Designing a nanobody against a bacterial aldolase

A methionine lies amid the helices of this site, with histidines nearby and lysines along the edge. The target is 2,4-dihydroxyhept-2-ene-1,7-dioic acid aldolase from Gammaproteobacteria, and the binder is a nanobody with binding loops CDR1, CDR2 and CDR3. All structures and outcomes here are computed, not measured, and real binding may differ.

Target sequence: MFQAQTTVQAQKADKYIKTLAKHFSKKVTVENNEGVSKIIFSMGTCKMTLNNDTISLHCESSHQDGLEVVKDIISSHLIMLKELRSISIEWQDEMLIKD

Starting binder: QVQLVESGGGLVQAGGSLRLSCAASGNIHNIYIVGWYRQTPGSQRELVATITIDYPTYAGNTNYVDSVKGRFTISGDNAKNTVYLQMSSLKPEDTAVYYCNLDQLYPGIDEFEDYWGQGTQVTVSS

The predicted pose of the binder on its target:
């Protein structure tokens, strides 16, 4: 399992998570459970978690190429949001050897 | 409002090539994402490729799913608001209706707009 994590700061972080979850639900399955929104793409997943003004993003895929696609889709949508238009998103990549 | 018109589909033999076009018109903003999706009867649409367009400094960040990587190329033409999907080394399993999708942000309220074309049939014979 390949994974990547990042965080972004926004005063409207709660609204932004809801806006992203609503948008992706028109295209793919989105699961919302107790403050966590999980976007399920065909090539991987992204979990969005709110902590105060921080959005935590955790992407996973069974393939490295799939992970890169998920990261780029999420990054491309994040930078459209008003507070995030000028940020540089830095992902921390990691491969989990165990299932 | 944005309207998307796909063209370029058709019948082609395995190993052949086709070029799909997605012409966008209407109120298109500075940053938008175009995706090509495909669908066979009885299945959900699946992503094929994406391109991010960031006017005026068009960067063209592109992504492909594994099944088409190395065979398909997505590109954009800033002057025509048109996105292309060049399909090479086509296989019978590429047979599907191909849809163009555009995502952009509605200014002032941070809500995404989501537009789809009508689709174009691609049929790859063996």

Numbering is sequential along each chain, not by an antibody scheme. Residues are the binder's unless marked as the target's. Each candidate is made from and compared with the incumbent, the best design so far.

Does p.Asn101His weaken or strengthen association with the target?

Prediction: Weakens it. In CDR3, Asn101 hydrogen-bonds to target Lys27, whereas histidine only rests against it. The lost bond probably matters, and the starting design remains the incumbent.

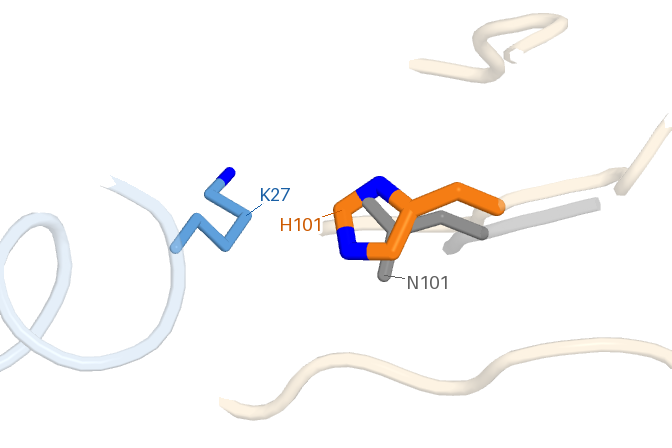
The p.Asn101His site beside target Lys27, with the old side chain gray, the new one orange and target residues blue. Here and below, any dashes link polar atoms that lie close in one sampled model; the description keeps to bonds found in a majority of the models.

Consider p.Ile31Asp + p.Asp103Ile + p.Pro107Gly. Does it raise, lower or preserve binding?

Prediction: Lowers it. Position 31 in CDR1 trades packing on target Met80 for a salt bridge to target Arg85. Ile103 in CDR3 reaches that methionine but forfeits aspartate's hydrogen bonds to target His23 and His77 and its salt bridge to target Lys27, a plausible cost.

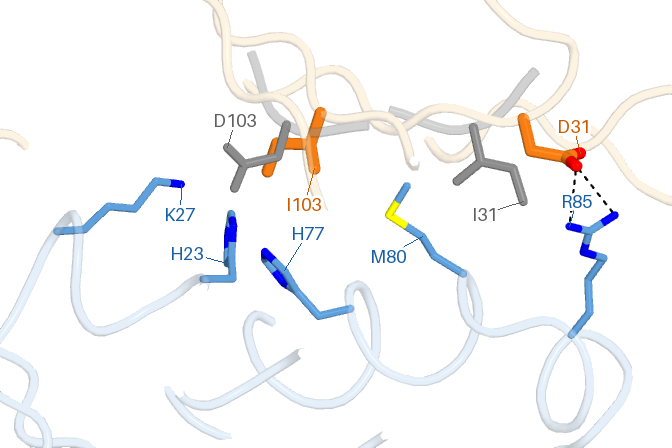
The p.Asp103Ile + p.Ile31Asp sites with target His23, Lys27, His77, Met80 and Arg85.

Does p.Thr52Leu + p.Asp103Ser + p.Leu105Ala leave affinity intact?

Prediction: Yes, it is about the same, so the incumbent stays. Leu52 in CDR2 replaces a hydrogen bond to target Ser76 with packing, Ser103 bonds only to target Lys27, and Ala105 loses target Leu81. New contacts, including Ile31 against target Ile79, may compensate.

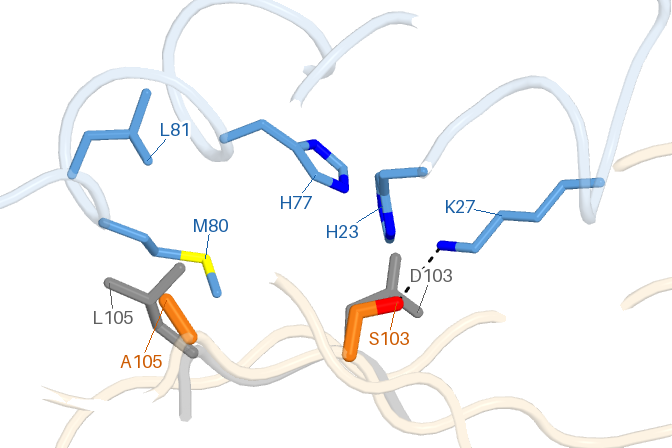
The p.Asp103Ser + p.Leu105Ala sites with target Lys27, Met80 and Leu81.

Would you keep p.Leu105Tyr + p.Pro107Phe or drop it?

Prediction: Keep it; binding improves, making this the incumbent. In CDR3, Tyr105 still lies against target Met80 and Leu81, while Phe107 reaches target Lys82, where proline had no stable partner. Either ring may help by covering more nonpolar surface.

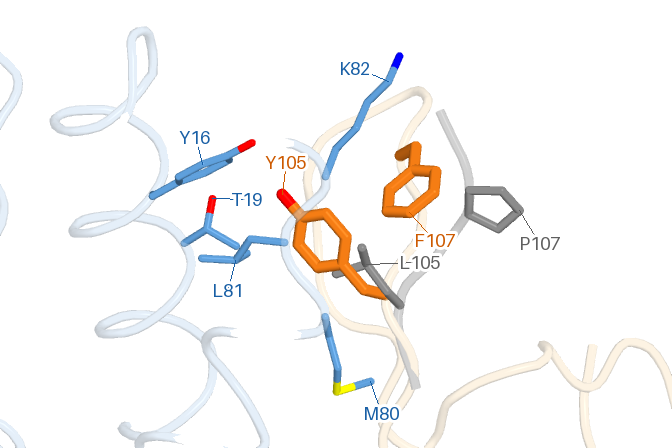
The p.Leu105Tyr + p.Pro107Phe sites with target Met80, Leu81 and Lys82.

Does p.Ile33Ser + p.Tyr105Ile weaken or strengthen the association?

Prediction: Weakens it. Ile33 in CDR1 sits against target Ser76, His77 and Met80, a patch serine only grazes. Ile105 loses target Leu81, so both mutations appear to thin the hydrophobic contact.

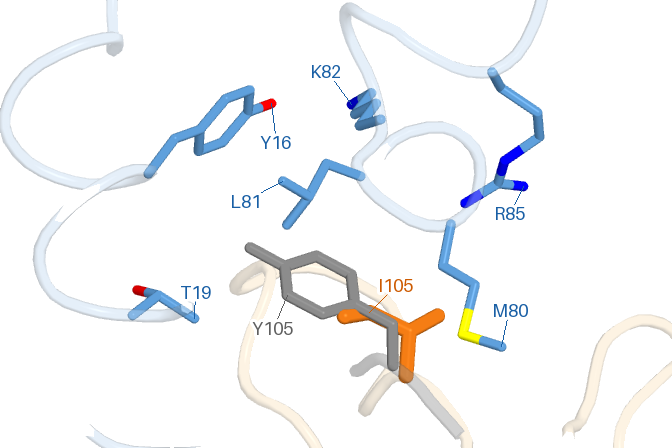
The p.Tyr105Ile site with target Met80 and Leu81.

Consider p.Asp103Glu + p.Phe112Tyr + p.Asp114Asn. Does binding rise, fall or hold?

Prediction: It falls sharply, and the binder cannot be placed reliably. In the incumbent's CDR3, Phe112 nestles among target Thr19, Leu20, His23, His77, Met80 and Leu81. An added hydroxyl may fit poorly there, though altering either aspartate could also hurt.

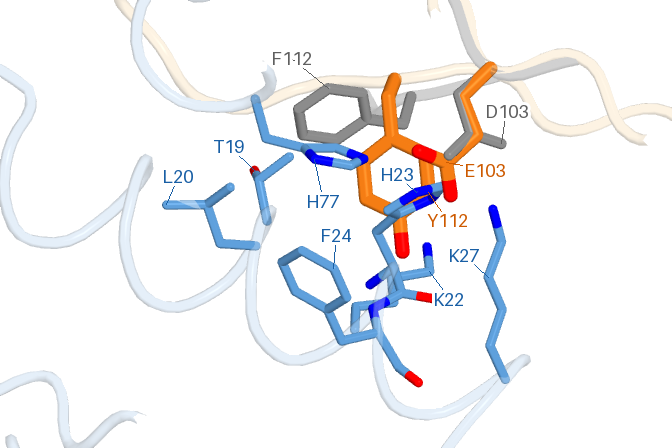
The p.Phe112Tyr + p.Asp103Glu mutations laid onto the incumbent's pose, with target Leu20, His23 and His77.

Does p.Asp54Asn + p.Asp110Arg + p.Phe112Trp leave affinity intact?

Prediction: No, it drops steeply, again without a trustworthy bound structure. Asp54 only skims target Arg85, so the other mutations are likelier causes. Arginine reverses a charge paired with target Lys12, and tryptophan may overfill the space around Phe112.

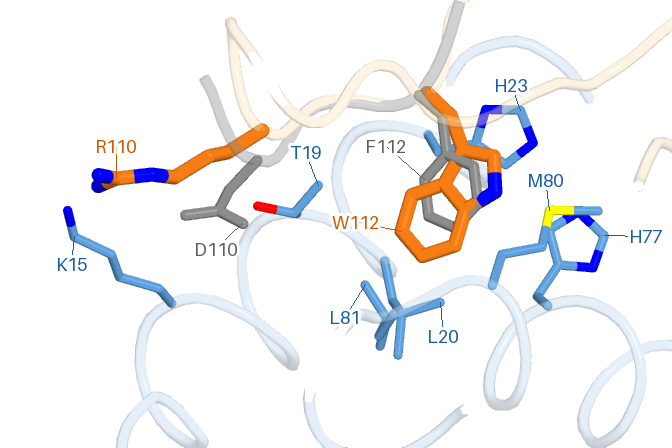
The p.Phe112Trp + p.Asp110Arg sites with target Lys15, Leu20 and His23.

Would you keep p.Ile33Leu or drop it?

Prediction: Keep it; binding improves greatly, and it becomes the incumbent. Leucine only brushes target Ser76, His77 and Met80, where isoleucine packed, while Asp114 gains contact with target Lys27. These contacts do not explain so large a gain.

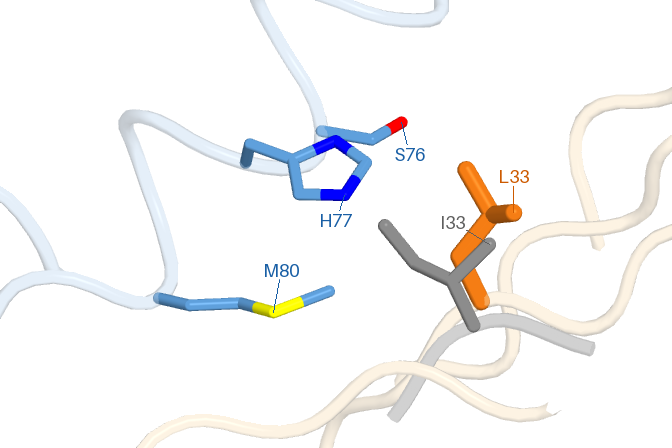
The p.Ile33Leu site with target Ser76, His77 and Met80.

Does p.Thr52Ser + p.Asp54Glu + p.Ile109Val weaken or strengthen the association?

Prediction: Weakens it greatly. CDR2 loses both Thr52's hydrogen bond to target Ser76 and the salt bridge Asp54 now makes with target Arg85. Position 109 remains marginal. Even conservative mutations can apparently upset interactions that depend on exact shape and reach.

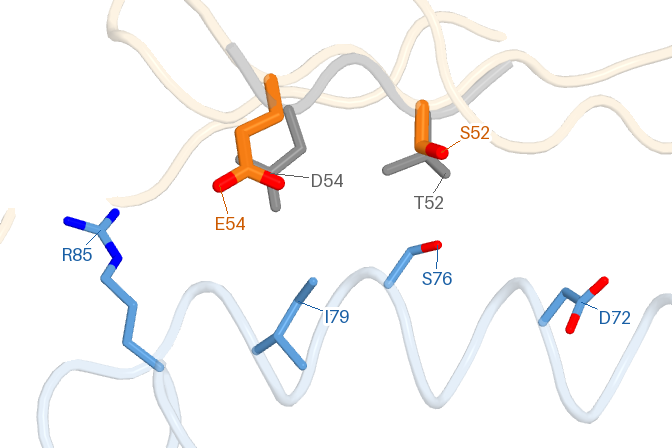
The p.Thr52Ser + p.Asp54Glu sites with target Ser76 and Arg85.

Consider p.Tyr32Ile + p.Asp110Glu. Does it raise, lower or preserve binding?

Prediction: Lowers it. Position 32 hardly meets target Met80 either way. Glu110 retains the salt bridge to target Lys12 but loses a backbone hydrogen bond to target Thr19. Neither mutation can be singled out.

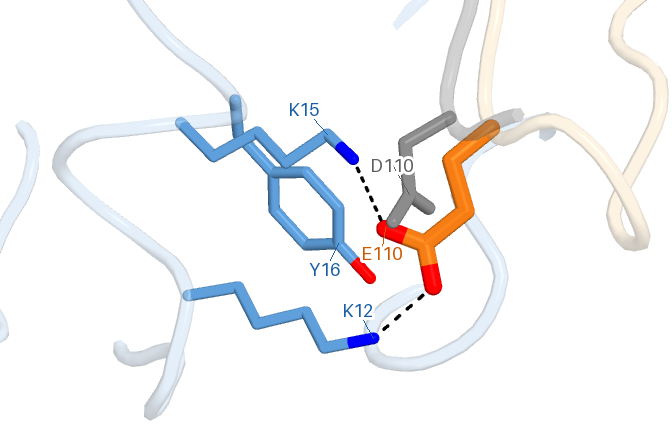
The p.Asp110Glu site with target Lys12, Lys15 and Tyr16.

Does p.Asp103Ser + p.Phe107Asn leave affinity intact?

Prediction: No, it drops sharply. Ser103 hydrogen-bonds to target Lys27 but gives up the salt bridge and the bonds to target His23 and His77. Asn107 still touches target Lys82 and adds a bond to its backbone, seemingly too little to replace an acid and a ring.

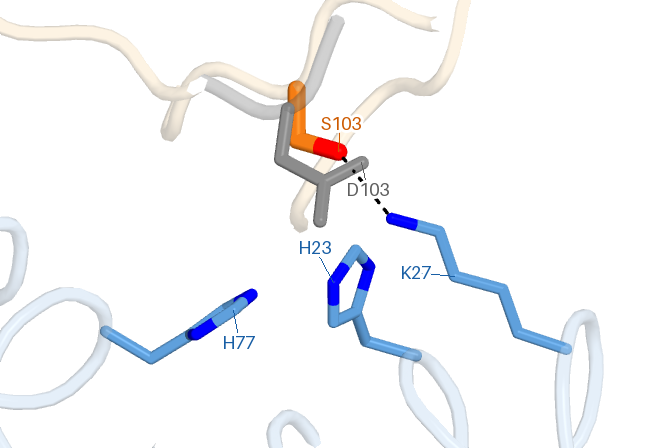
The p.Asp103Ser site with target His23, Lys27 and His77.

Would you keep p.Asp103Glu + p.Asp110Ser or drop it?

Prediction: Drop it; binding suffers badly. Glu103 keeps aspartate's partners, although its extra length may crowd them. Ser110 loses the salt bridge to target Lys12 and scarcely reaches target Lys15, which may also account for the decline.

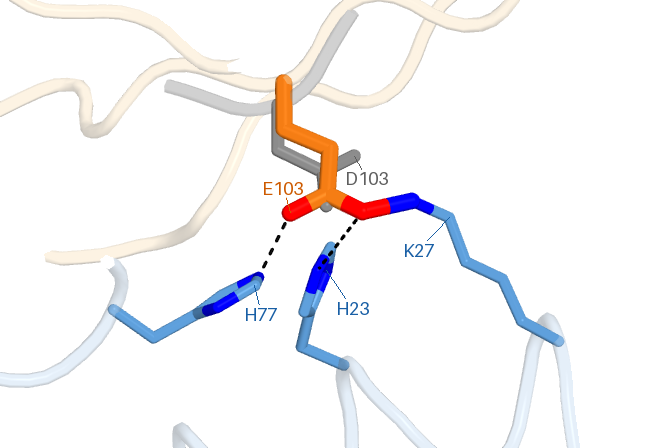
The p.Asp103Glu site with target His23, Lys27 and His77.

Does p.Thr52Gln + p.Pro56Tyr + p.Glu111Gly weaken or strengthen the association?

Prediction: Weakens it greatly. Gln52 still bonds to target Ser76, and position 56 has no lasting contact either way. Gly111 removes a salt bridge to target Lys22 and may loosen CDR3, while Asp54 loses its bridge to target Arg85.

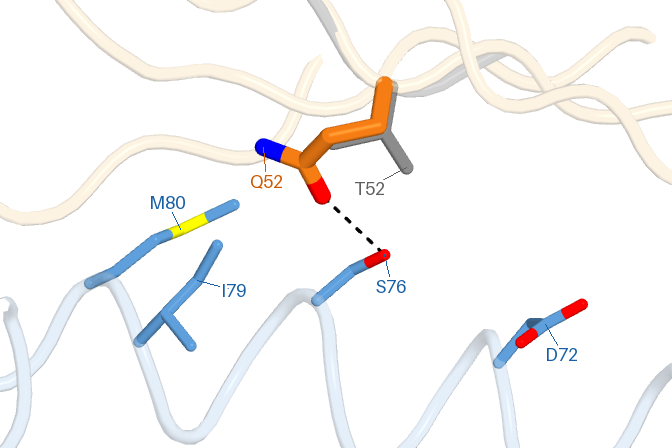
The p.Thr52Gln site with target Asp72 and Ser76.

Consider p.Tyr105Glu + p.Glu111Lys + p.Asp114Ser. Does binding rise, fall or hold?

Prediction: It roughly holds, and the incumbent stays. Glu105 loses target Leu81, and positions 111 and 114 lose salt bridges to target Lys22 and Lys26. New framework contacts with target Met43 and a hydrogen bond from Thr52 to target Asp72 may offset this.

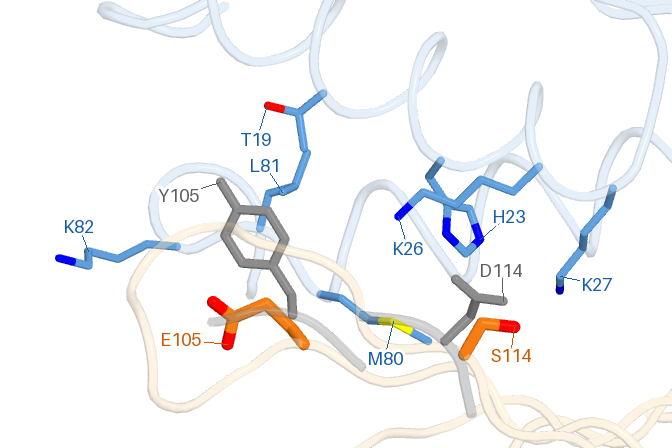
The p.Tyr105Glu + p.Asp114Ser sites with target Lys26, Met80 and Leu81.

Does p.Gly108Asp + p.Asp110Glu + p.Asp114Ser leave affinity intact?

Prediction: No, it actually increases, giving a new incumbent. Asp108, like glycine, has no settled partner, Glu110 keeps the bridge to target Lys12, and Ser114 largely withdraws from target His23 and Lys27. Framework residues Leu47 and Lys69 gain packing on target Met43 and Asp65, which may help, but the responsible mutation is unclear.

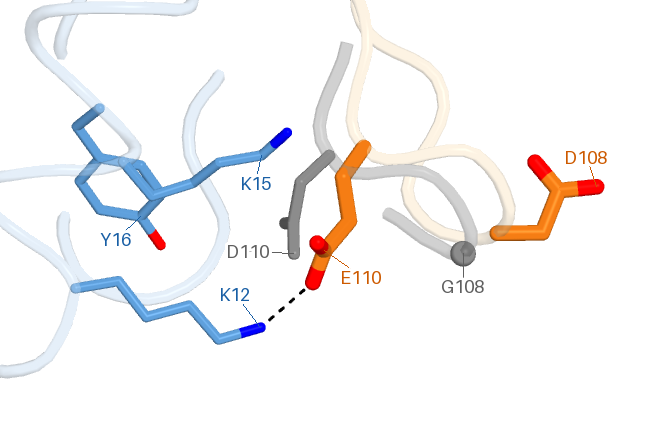
The p.Asp110Glu + p.Gly108Asp sites with target Lys12, Lys15 and Tyr16.

Would you keep p.Asp103Ser + p.Ser114Ile or drop it?

Prediction: Drop it; binding suffers severely, and no reliable arrangement emerges. Serine presumably cannot sustain Asp103's network with target His23, His77 and Lys27, while Ile114 would put a nonpolar group beside that polar patch.

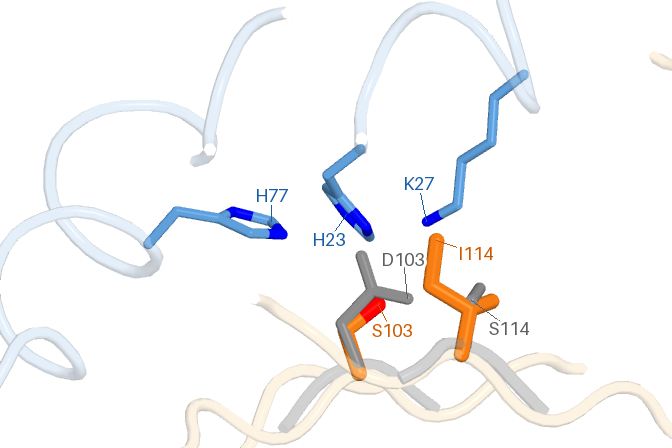
The p.Asp103Ser + p.Ser114Ile mutations laid onto the incumbent's pose, with target His23, Lys27 and His77.

Does p.Tyr105Leu + p.Glu110Asp + p.Ser114Asp weaken or strengthen the association?

Prediction: Weakens it greatly. Leu105 still meets target Met80 and Leu81, Asp110 still pairs with target Lys12, and Asp114 gains a bridge to target Lys27. Phe107 slips off target Lys82, but the contacts otherwise say little about why restoring these starting residues costs so much.

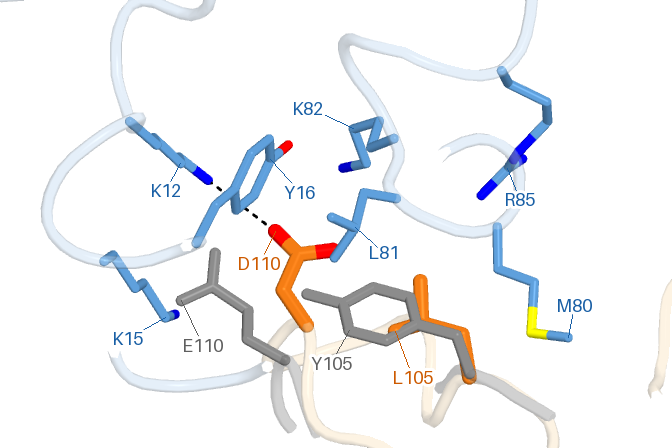
The p.Glu110Asp + p.Tyr105Leu sites with target Lys12, Met80, Leu81 and Lys82.

The best design overall is p.Ile33Leu + p.Leu105Tyr + p.Pro107Phe + p.Gly108Asp + p.Asp110Glu + p.Asp114Ser. It is predicted to bind far better than the start, with a confidently modelled interface.

Final binder: QVQLVESGGGLVQAGGSLRLSCAASGNIHNIYLVGWYRQTPGSQRELVATITIDYPTYAGNTNYVDSVKGRFTISGDNAKNTVYLQMSSLKPEDTAVYYCNLDQYYFDIEEFESYWGQGTQVTVSS

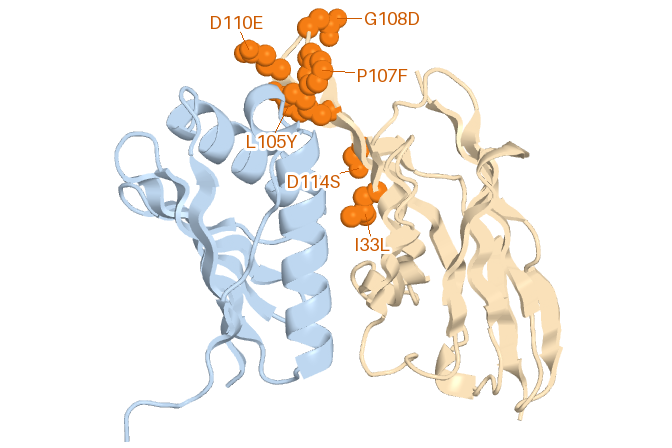
The final complex, with the target pale blue, the binder pale orange and side chains that differ from the start as orange spheres.

What does this target want from a binder?

The predictions favor an interface carried by CDR3, with Phe112 seated among target Leu20, His23, His77, Met80 and Leu81, and the short, acidic Asp103 engaging target His23, His77 and Lys27. They also favor aromatic residues at 105 and 107, introduced together, over target Met80 to Lys82, and an acid at 110 facing target Lys12. Elsewhere they prefer leucine at 33, the only gain traced to a single mutation, and retain Thr52 against target Ser76.

The predictions discourage enlarging Phe112, removing the acid at 110 or replacing Asp103, although these changes come only in combinations and one Ser103 candidate holds level. Salt bridges from 111 and 114 look dispensable, so pairing every target lysine with an acid is not expected to be necessary.